# Substitutions in a nanobody directed at a Pseudoalteromonas DUF3617 protein

The target was a DUF3617 domain-containing protein from Pseudoalteromonas, possibly a single domain of it: MRNSVLALLFMGVPGLAMSSTNYIVTVSVKDAVSDRQFPSFVLQSLDQVNTVRSGDCKYTGLLSRQSEQVLVLHGKMSCIYEQGSSHMDMPEFSISDEGGSGSIEMGEEGTDMWKYSVDVKVQDL

The starting binder was a 126-residue nanobody (VHH): DVQLVESGGGLVQAGGSLRLSCAASGFTFSDSAMYWGRQAPGKGREWVSGIGSDSRMRAYASSVKGRFTISRDNAKNTLYLQMNNLKPEDTALYYCVKSDTDELVGLFYDDDDDYWGQGTQVTVSS

Co-folded model of the target and the binder:
Amino acid sequence: MRNSVLALLFMGVPGLAMSSTNYIVTVSVKDAVSDRQFPSFVLQSLDQVNTVRSGDCKYTGLLSRQSEQVLVLHGKMSCIYEQGSSHMDMPEFSISDEGGSGSIEMGEEGTDMWKYSVDVKVQDL
Amino acid sequence: DVQLVESGGGLVQAGGSLRLSCAASGFTFSDSAMYWGRQAPGKGREWVSGIGSDSRMRAYASSVKGRFTISRDNAKNTLYLQMNNLKPEDTALYYCVKSDTDELVGLFYDDDDDYWGQGTQVTVSS
Repeated sequence: MRNSVLALLFMGVPGLAMSSTNYIVTVSVKDAVSDRQFPSFVLQSLDQVNTVRSGDCKYTGLLSRQSEQVLVLHGKMSCIYEQGSSHMDMPEFSISDEGGSGSIEMGEEGTDMWKYSVDVKVQDL
Repeated sequence: DVQLVESGGGLVQAGGSLRLSCAASGFTFSDSAMYWGRQAPGKGREWVSGIGSDSRMRAYASSVKGRFTISRDNAKNTLYLQMNNLKPEDTALYYCVKSDTDELVGLFYDDDDDYWGQGTQVTVSS
């Protein structure tokens, strides 16, 4: 009579596969007197802060997750001039987790106009 | 000719919901950024929300963030605004706007190059 030995195969839990995702962010801020083109920067993870410079200005960007398919870009710009300084919290963009591009143009007729443009490319490694 | 026809406005109680629609024709809808503006009685126009041509970029005025959701259906040439938790201060004539560029716009111009619809009235009673 056949004796069945039950071999307990201990199947290890598969390790959580961590995909690596780069976010390549390009920003510009234009107004009537200046056209600030910031160098592109890479965020290797969400909630990472990075700072880039254009002339007397710096831009600090952070991507956070708003929902499963939506990211938010938080931006700040500060400029230091001989005669003073300026600081601006930039308008927020809600961005697909596949990336995207767009701009916000603000101002009033007959006064200052400014344009904040953003491109986010998503690169899975 | 560019045509933008808004619908879905009406009278609603505070805390209620409405969905606005904008039927677009006379241009390639899928190539254009679109936005909603509004004008309350005795006030200037206010940008409400914008959406890029492929829906990948959206933006909201702080006064409506978390309550309003912009969307589009490029197969139907239609722009939408879902408005939840409506407040009396949301009472306005709501305009669908075609941008001449592929960008989100928060702007008031009497004579700009953007195309505006006739508007749909939203009235929120307390």

Residues are numbered sequentially along each chain, not by an antibody scheme. All complex structures were predicted, and every effect on binding was computed from them rather than measured.

The site centred on two target strand segments, F93–S96 and G100–M106, and the acidic loops beside them. The nanobody's CDR2 paired its backbone with target S94 and S96, its CDR3 did so with target E105, and its framework residue K65 formed a salt bridge with target E92. Each variant was made from the running best, initially the starting design.

## 1. R56S

R56, in CDR2, made a backbone hydrogen bond with target S96, lay against S96 and G100, and formed a salt bridge with E98. In silico, the R56S variant's affinity declined sharply relative to the running best. No reliable pose emerged, so any explanation is tentative, but serine may have offered too little side chain to steady this end of the strand pairing.

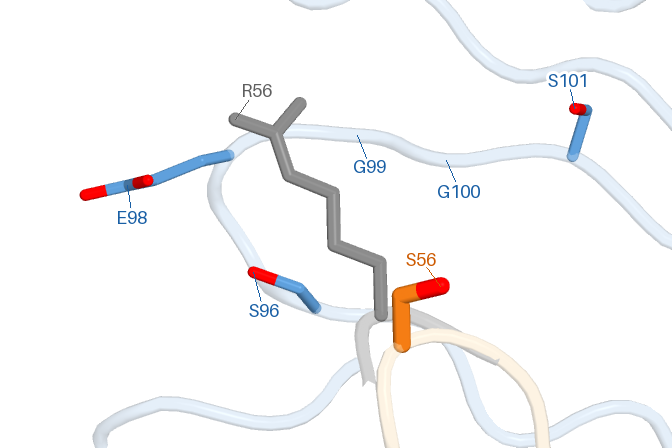
R56S beside target S96, E98 and G100, with the old side chain in gray, the new one in orange and target residues in blue. Only one of the repeated predictions is pictured each time, with dashes for its possible hydrogen bonds; the text follows the consensus of the predictions, so the two can differ.

## 2. D110H

D110, in CDR3, sat close to the like charge of target E109. After D110H, the binder was predicted to bind more loosely. H110 rested on target E108, and binder Y60 gained a backbone hydrogen bond with target E92. However, the salt bridge from K65 to target E92 and the contact of M57 with target V118 disappeared, losses that may have outweighed the relief of repulsion.

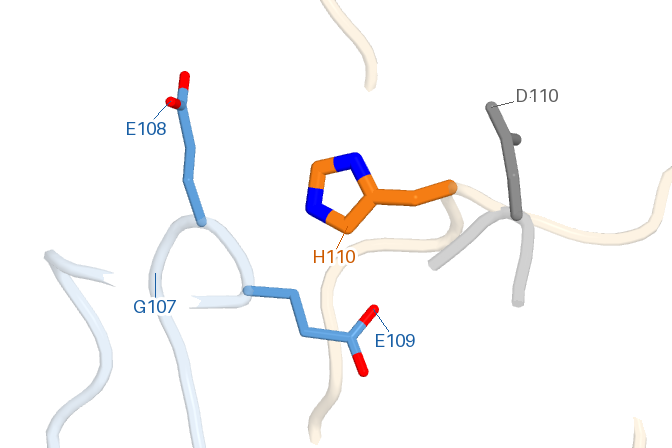
D110H with target G107, E108 and E109.

## 3. L104K

L104, in CDR3, lay against target I104. In the L104K variant, the modelled association was much stronger than in the running best, and the substitution was carried forward. K104 leaned on target E105 instead, and binder D110 no longer approached target E109. A positive side chain plausibly suited this acidic surface, especially on a loop that was itself rich in acids.

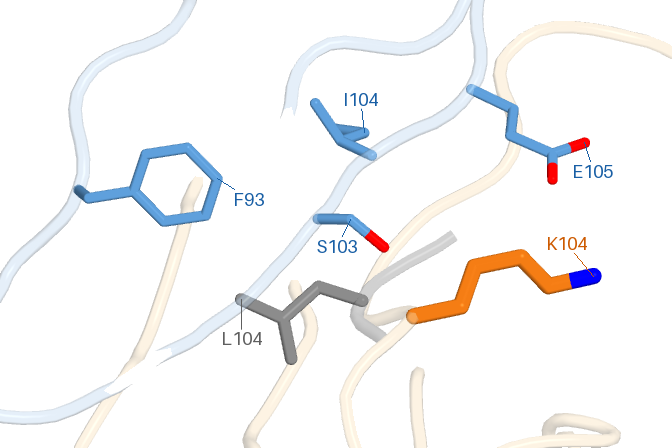
L104K with target F93, S103, I104 and E105.

## 4. R56L/G106S/Y109F

R56 held target S96 and E98, and G106 made a backbone hydrogen bond with target E105. Y109 now hydrogen-bonded to E105 as well and lay along target G107–E109 and M113. Set against the running best, the variant's predicted binding was far inferior, and no dependable complex was obtained. A charge, a flexible glycine and a hydroxyl had been removed together, so their effects could not be separated.

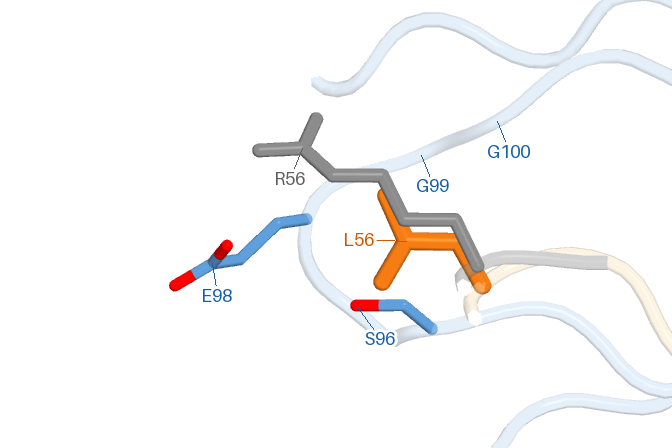
R56L near target S96 and E98, with the variant superimposed on the earlier design's pose.

## 5. Y109W

Y109 covered target G107–E109 and M113 and hydrogen-bonded to E105. Per the model, Y109W probably impaired recognition of the target. W109 only grazed M113, which suggested that in this setting the bulkier ring could not reproduce the fit or the hydrogen bond of tyrosine.

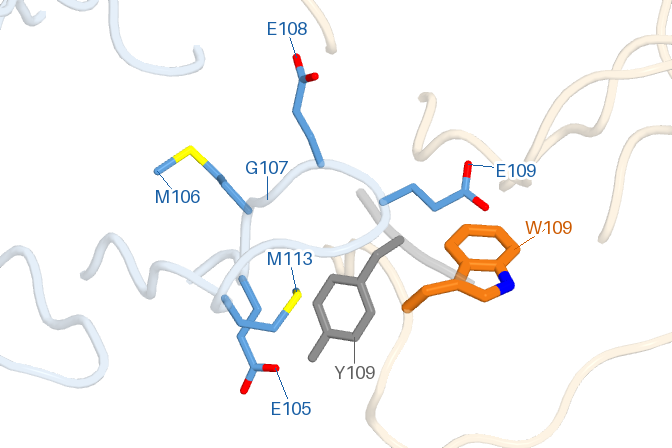
Y109W with target E105, E109 and M113.

## 6. R56Y/E103N/D111G

Alongside R56, with its links to target S96 and E98, two CDR3 acids were replaced. E103 paired its backbone with target S103, while D111 had no persistent contact. The variant's computed affinity fell far below that of the running best. It could not be placed reliably on the target, and the responsible substitution remained unidentified.

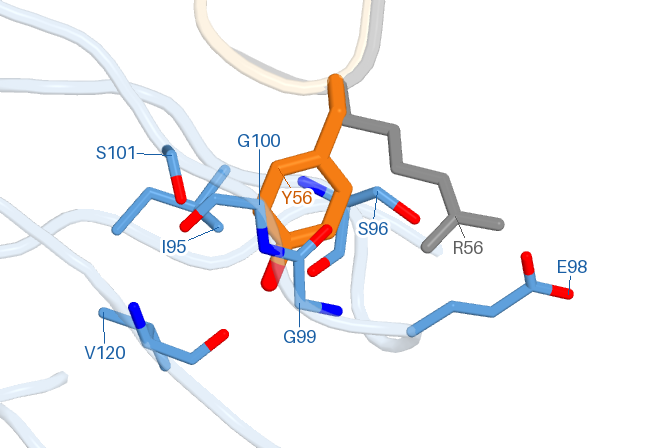
R56Y near target S96, E98 and V120, with the variant overlaid on the earlier design's pose.

## 7. R58W/V105I/Y109W

R58 and V105 made backbone hydrogen bonds with target S94 and S103 respectively, while Y109 lay over target E105 and the following loop. After these substitutions, the binder was expected to bind more tightly, and it became the running best.

Both backbone bonds survived. W58 also covered target V70, S94 and I95, and I105 reached target F93. W109 rested on target M113 alone, and the contacts of A59 with target F93 and of L107 with target E105 faded. Since Y109W alone had been unfavourable, the gain presumably came from the added nonpolar packing at 58, 105 or both.

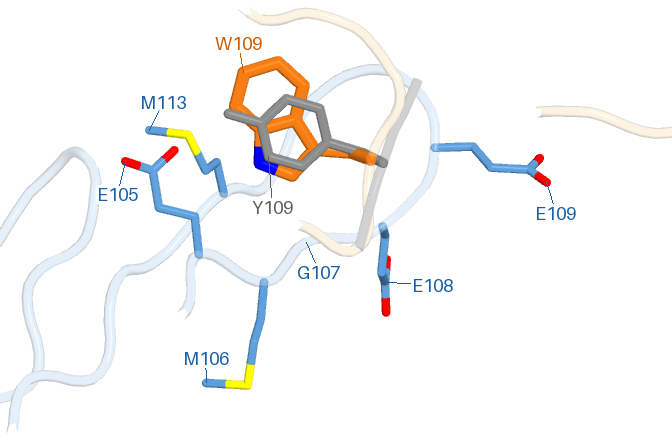
Y109W with target E105, M106, E109 and M113.

## 8. W58R/I105F/G106L

W58 covered target V70, S94 and I95, I105 touched target F93, and G106 paired with the backbone of target E105. In this variant, the predicted association was much weaker than in the running best, with no credible pose. Removing the indole while crowding two larger side chains into CDR3 may have disturbed both strand pairings.

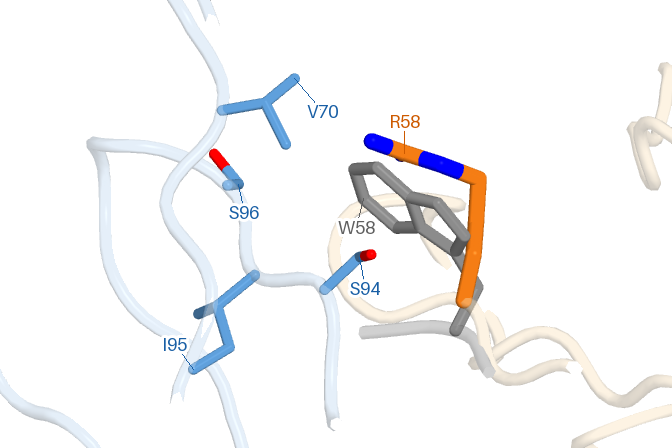
W58R near target V70, S94 and I95, with the variant placed on the earlier design's pose.

## 9. A59V/G106R/L107T

A59 brushed target E92, F93 and I104, G106 bonded to the backbone of target E105, and L107 only skimmed that residue. Compared with the running best, the variant's modelled binding was inferior.

V59 met target F93 and R106 formed a salt bridge with target E105. T107 took over the backbone bond to E105 and touched target I104 and M106. However, I105 left target F93, and K104 came against the like charge of target K115. The loop appeared to have shifted, perhaps at a cost greater than the new contacts repaid.

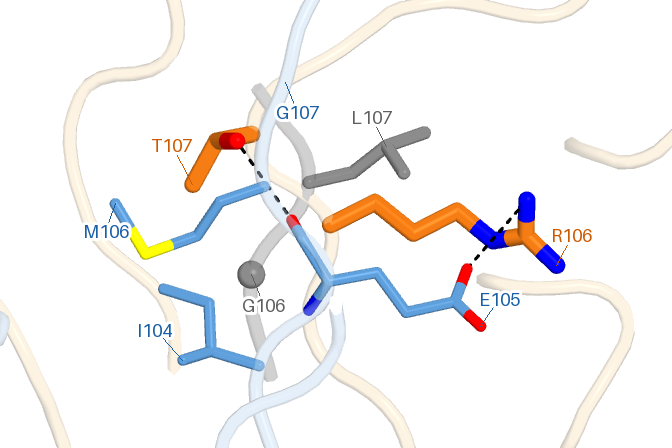
L107T and G106R with target I104, E105 and M106.

## 10. W58R/I105V/G106A

W58 and I105, which lay on target V70, I95 and F93 between them, reverted to their starting identities, and G106, paired with target E105, gained a methyl group. Per the model, this probably impaired recognition severely, and no trustworthy pose remained. The sequence differed only by G106A from variant 5, which had kept a pose. In that background, therefore, even alanine seemed a poor replacement for glycine.

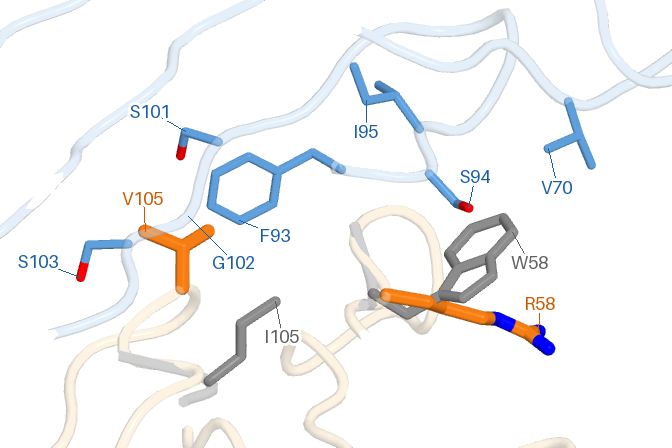
W58R and I105V near target V70, F93, I95 and S103, with the variant superimposed on the earlier design's pose.

## 11. W58Q

W58 lay across target V70, S94 and I95. In silico, the W58Q variant's affinity declined relative to the running best. Q58 kept the backbone bond with target S94 but lost the packing, while L107 regained contact with target E105. This single substitution suggested that the indole contributed by covering a nonpolar patch.

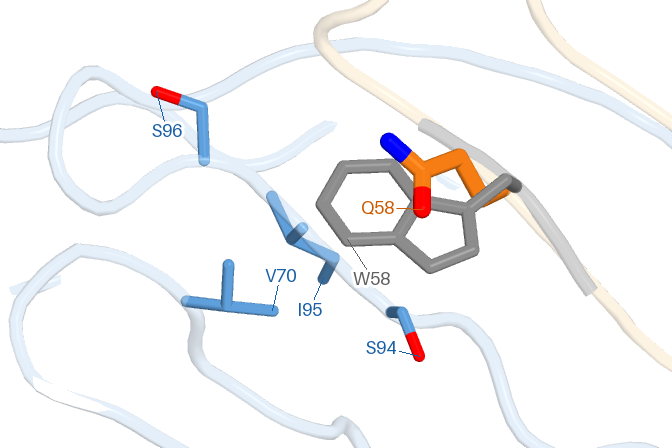
W58Q with target V70, S94, I95 and S96.

## 12. M57N/W58R/W109T

M57 nestled among target F93, I95 and G100–G102, W58 covered target V70 and I95, and W109 touched target M113. After the three substitutions, the binder was predicted to bind far more loosely, and its position was uncertain. Replacing three large hydrophobic side chains with polar ones probably removed too much buried surface, although their individual shares were unknown.

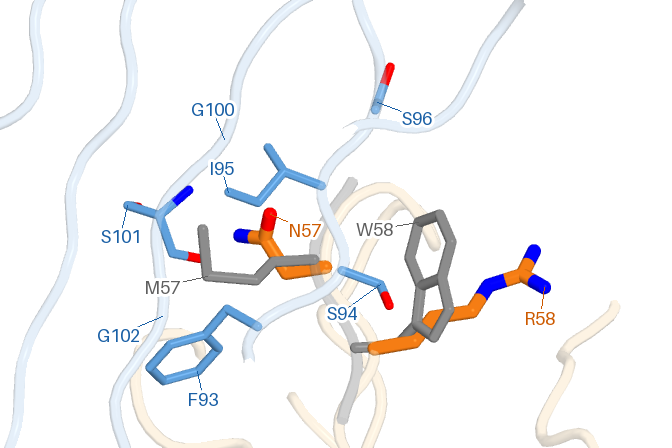
M57N and W58R near target F93, I95 and G100–G102, with the variant overlaid on the earlier design's pose.

## 13. D102S/L107S/F108Y

In CDR3, D102 had no lasting target contact and L107 just brushed target E105. F108 bonded to the backbone of E105 and rested on target M106. In this variant, the computed association was stronger than in the running best, and all three substitutions were retained.

S107 hydrogen-bonded to target E105, and Y108 kept its predecessor's contacts while adding target I104. S102 remained out of contact. K104 now formed a salt bridge with target E105, and W109 extended onto E105 and E109. A fuller polar network around E105 and one fewer negative charge could both have helped, but no substitution was tested alone.

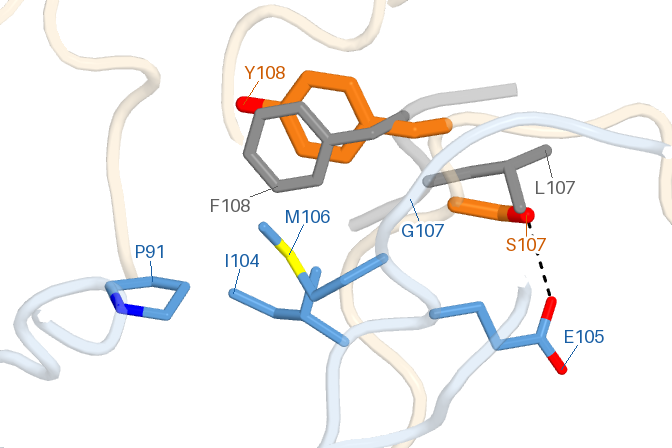
F108Y and L107S with target I104, E105 and M106.

## 14. W58E

W58 still covered target V70, S94 and I95. Against the new running best, the W58E variant's predicted binding was inferior. Like glutamine, E58 preserved only the backbone bond with target S94, again implying that a polar side chain could not replace the packing of the ring.

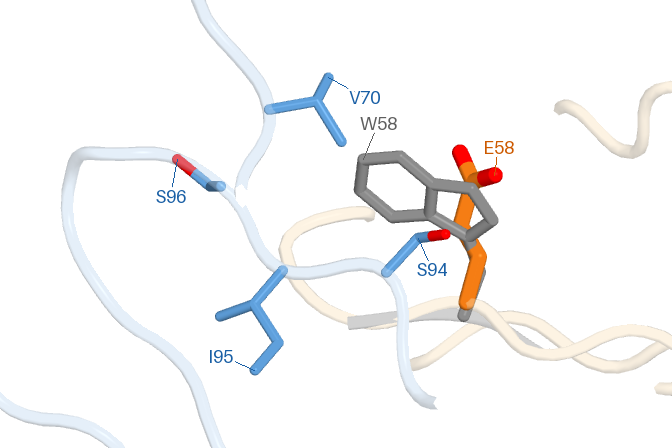
W58E with target V70, S94, I95 and S96.

## 15. R56N

R56 paired with the backbone of target S96, touched S96 and G99, and formed a salt bridge with E98. Per the model, R56N probably left recognition intact, and the running best stood. N56 lost the salt bridge but kept the backbone bond and added another hydrogen bond to S96. The positive charge thus seemed dispensable here, perhaps because asparagine could secure S96 in a way that the shorter serine had not.

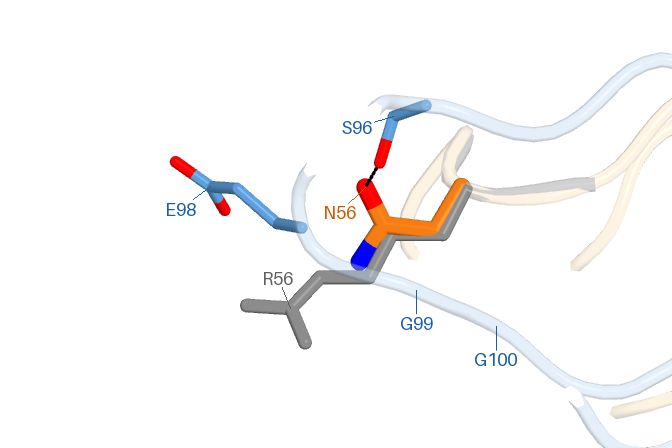
R56N with target S96, E98, G99 and G100.

## 16. E103L/K104R/G106E

E103 touched target S101 and paired with S103, while K104 and G106 held target E105 by a salt bridge and a backbone bond respectively. In silico, the variant's affinity dropped steeply relative to the running best.

L103 kept its predecessor's contacts, but R104 touched target E105 without a salt bridge, and E106 lay on target I104 without the backbone bond. S107 also lost target E105, and Y108 moved from target I104 towards G107. The network around E105 had largely come apart, possibly because an acid had been placed beside it.

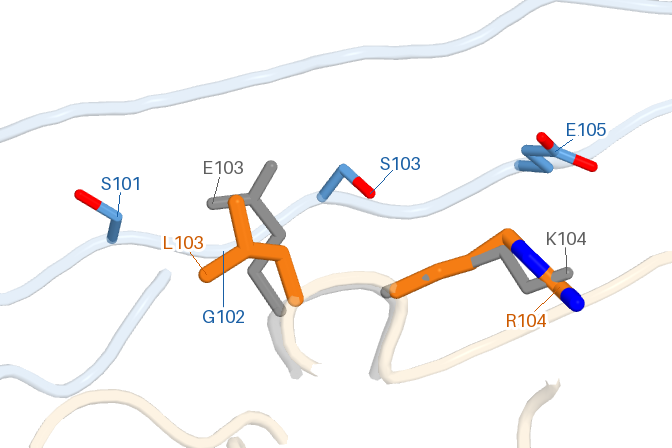
E103L and K104R with target S101, S103 and E105.

## The resulting design and the preferences of the site

Variant 13 was the best design overall, carrying R58W, D102S, L104K, V105I, L107S, F108Y and Y109W. Its interface was modelled with confidence, and its predicted binding was far better than that of the starting nanobody.

Final sequence: DVQLVESGGGLVQAGGSLRLSCAASGFTFSDSAMYWGRQAPGKGREWVSGIGSDSRMWAYASSVKGRFTISRDNAKNTLYLQMNNLKPEDTALYYCVKSDTSEKIGSYWDDDDDYWGQGTQVTVSS

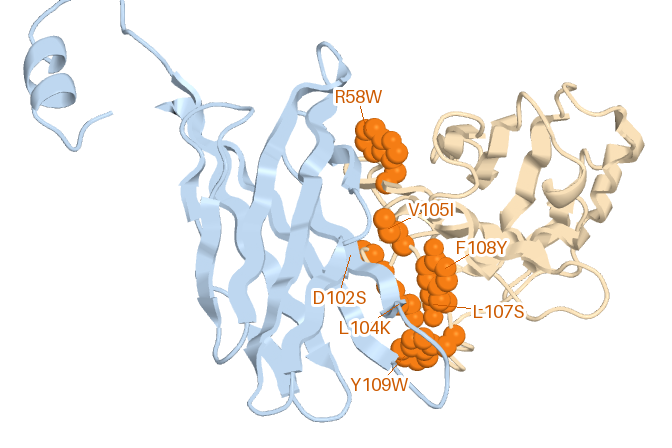
The final complex, with the target in pale blue, the binder in pale orange and side chains that differ from the start as orange spheres.

The predictions favoured a binder that paired its backbone with both target strands, through CDR2 at S94 and S96 and through CDR3 at S103 and E105. Over the target's nonpolar patch of V70, F93, I95 and I104, the best design placed binder M57, W58, I105 and Y108. The case for tryptophan at 58 was the clearest, since both glutamine and glutamate lowered predicted affinity. Binder position 56 accepted arginine or asparagine, polar side chains able to engage target E98 or S96.

Around target E105, the models favoured lysine at binder position 104, with a small hydrogen-bonding residue at 107 supported only in combination. An aromatic residue at 109 reached target M113, although tryptophan was not an improvement by itself. The predictions argued against serine at 56, polar residues at 58 and histidine at 110. They also favoured keeping G106, as every variant that replaced it fared worse, albeit always alongside other substitutions.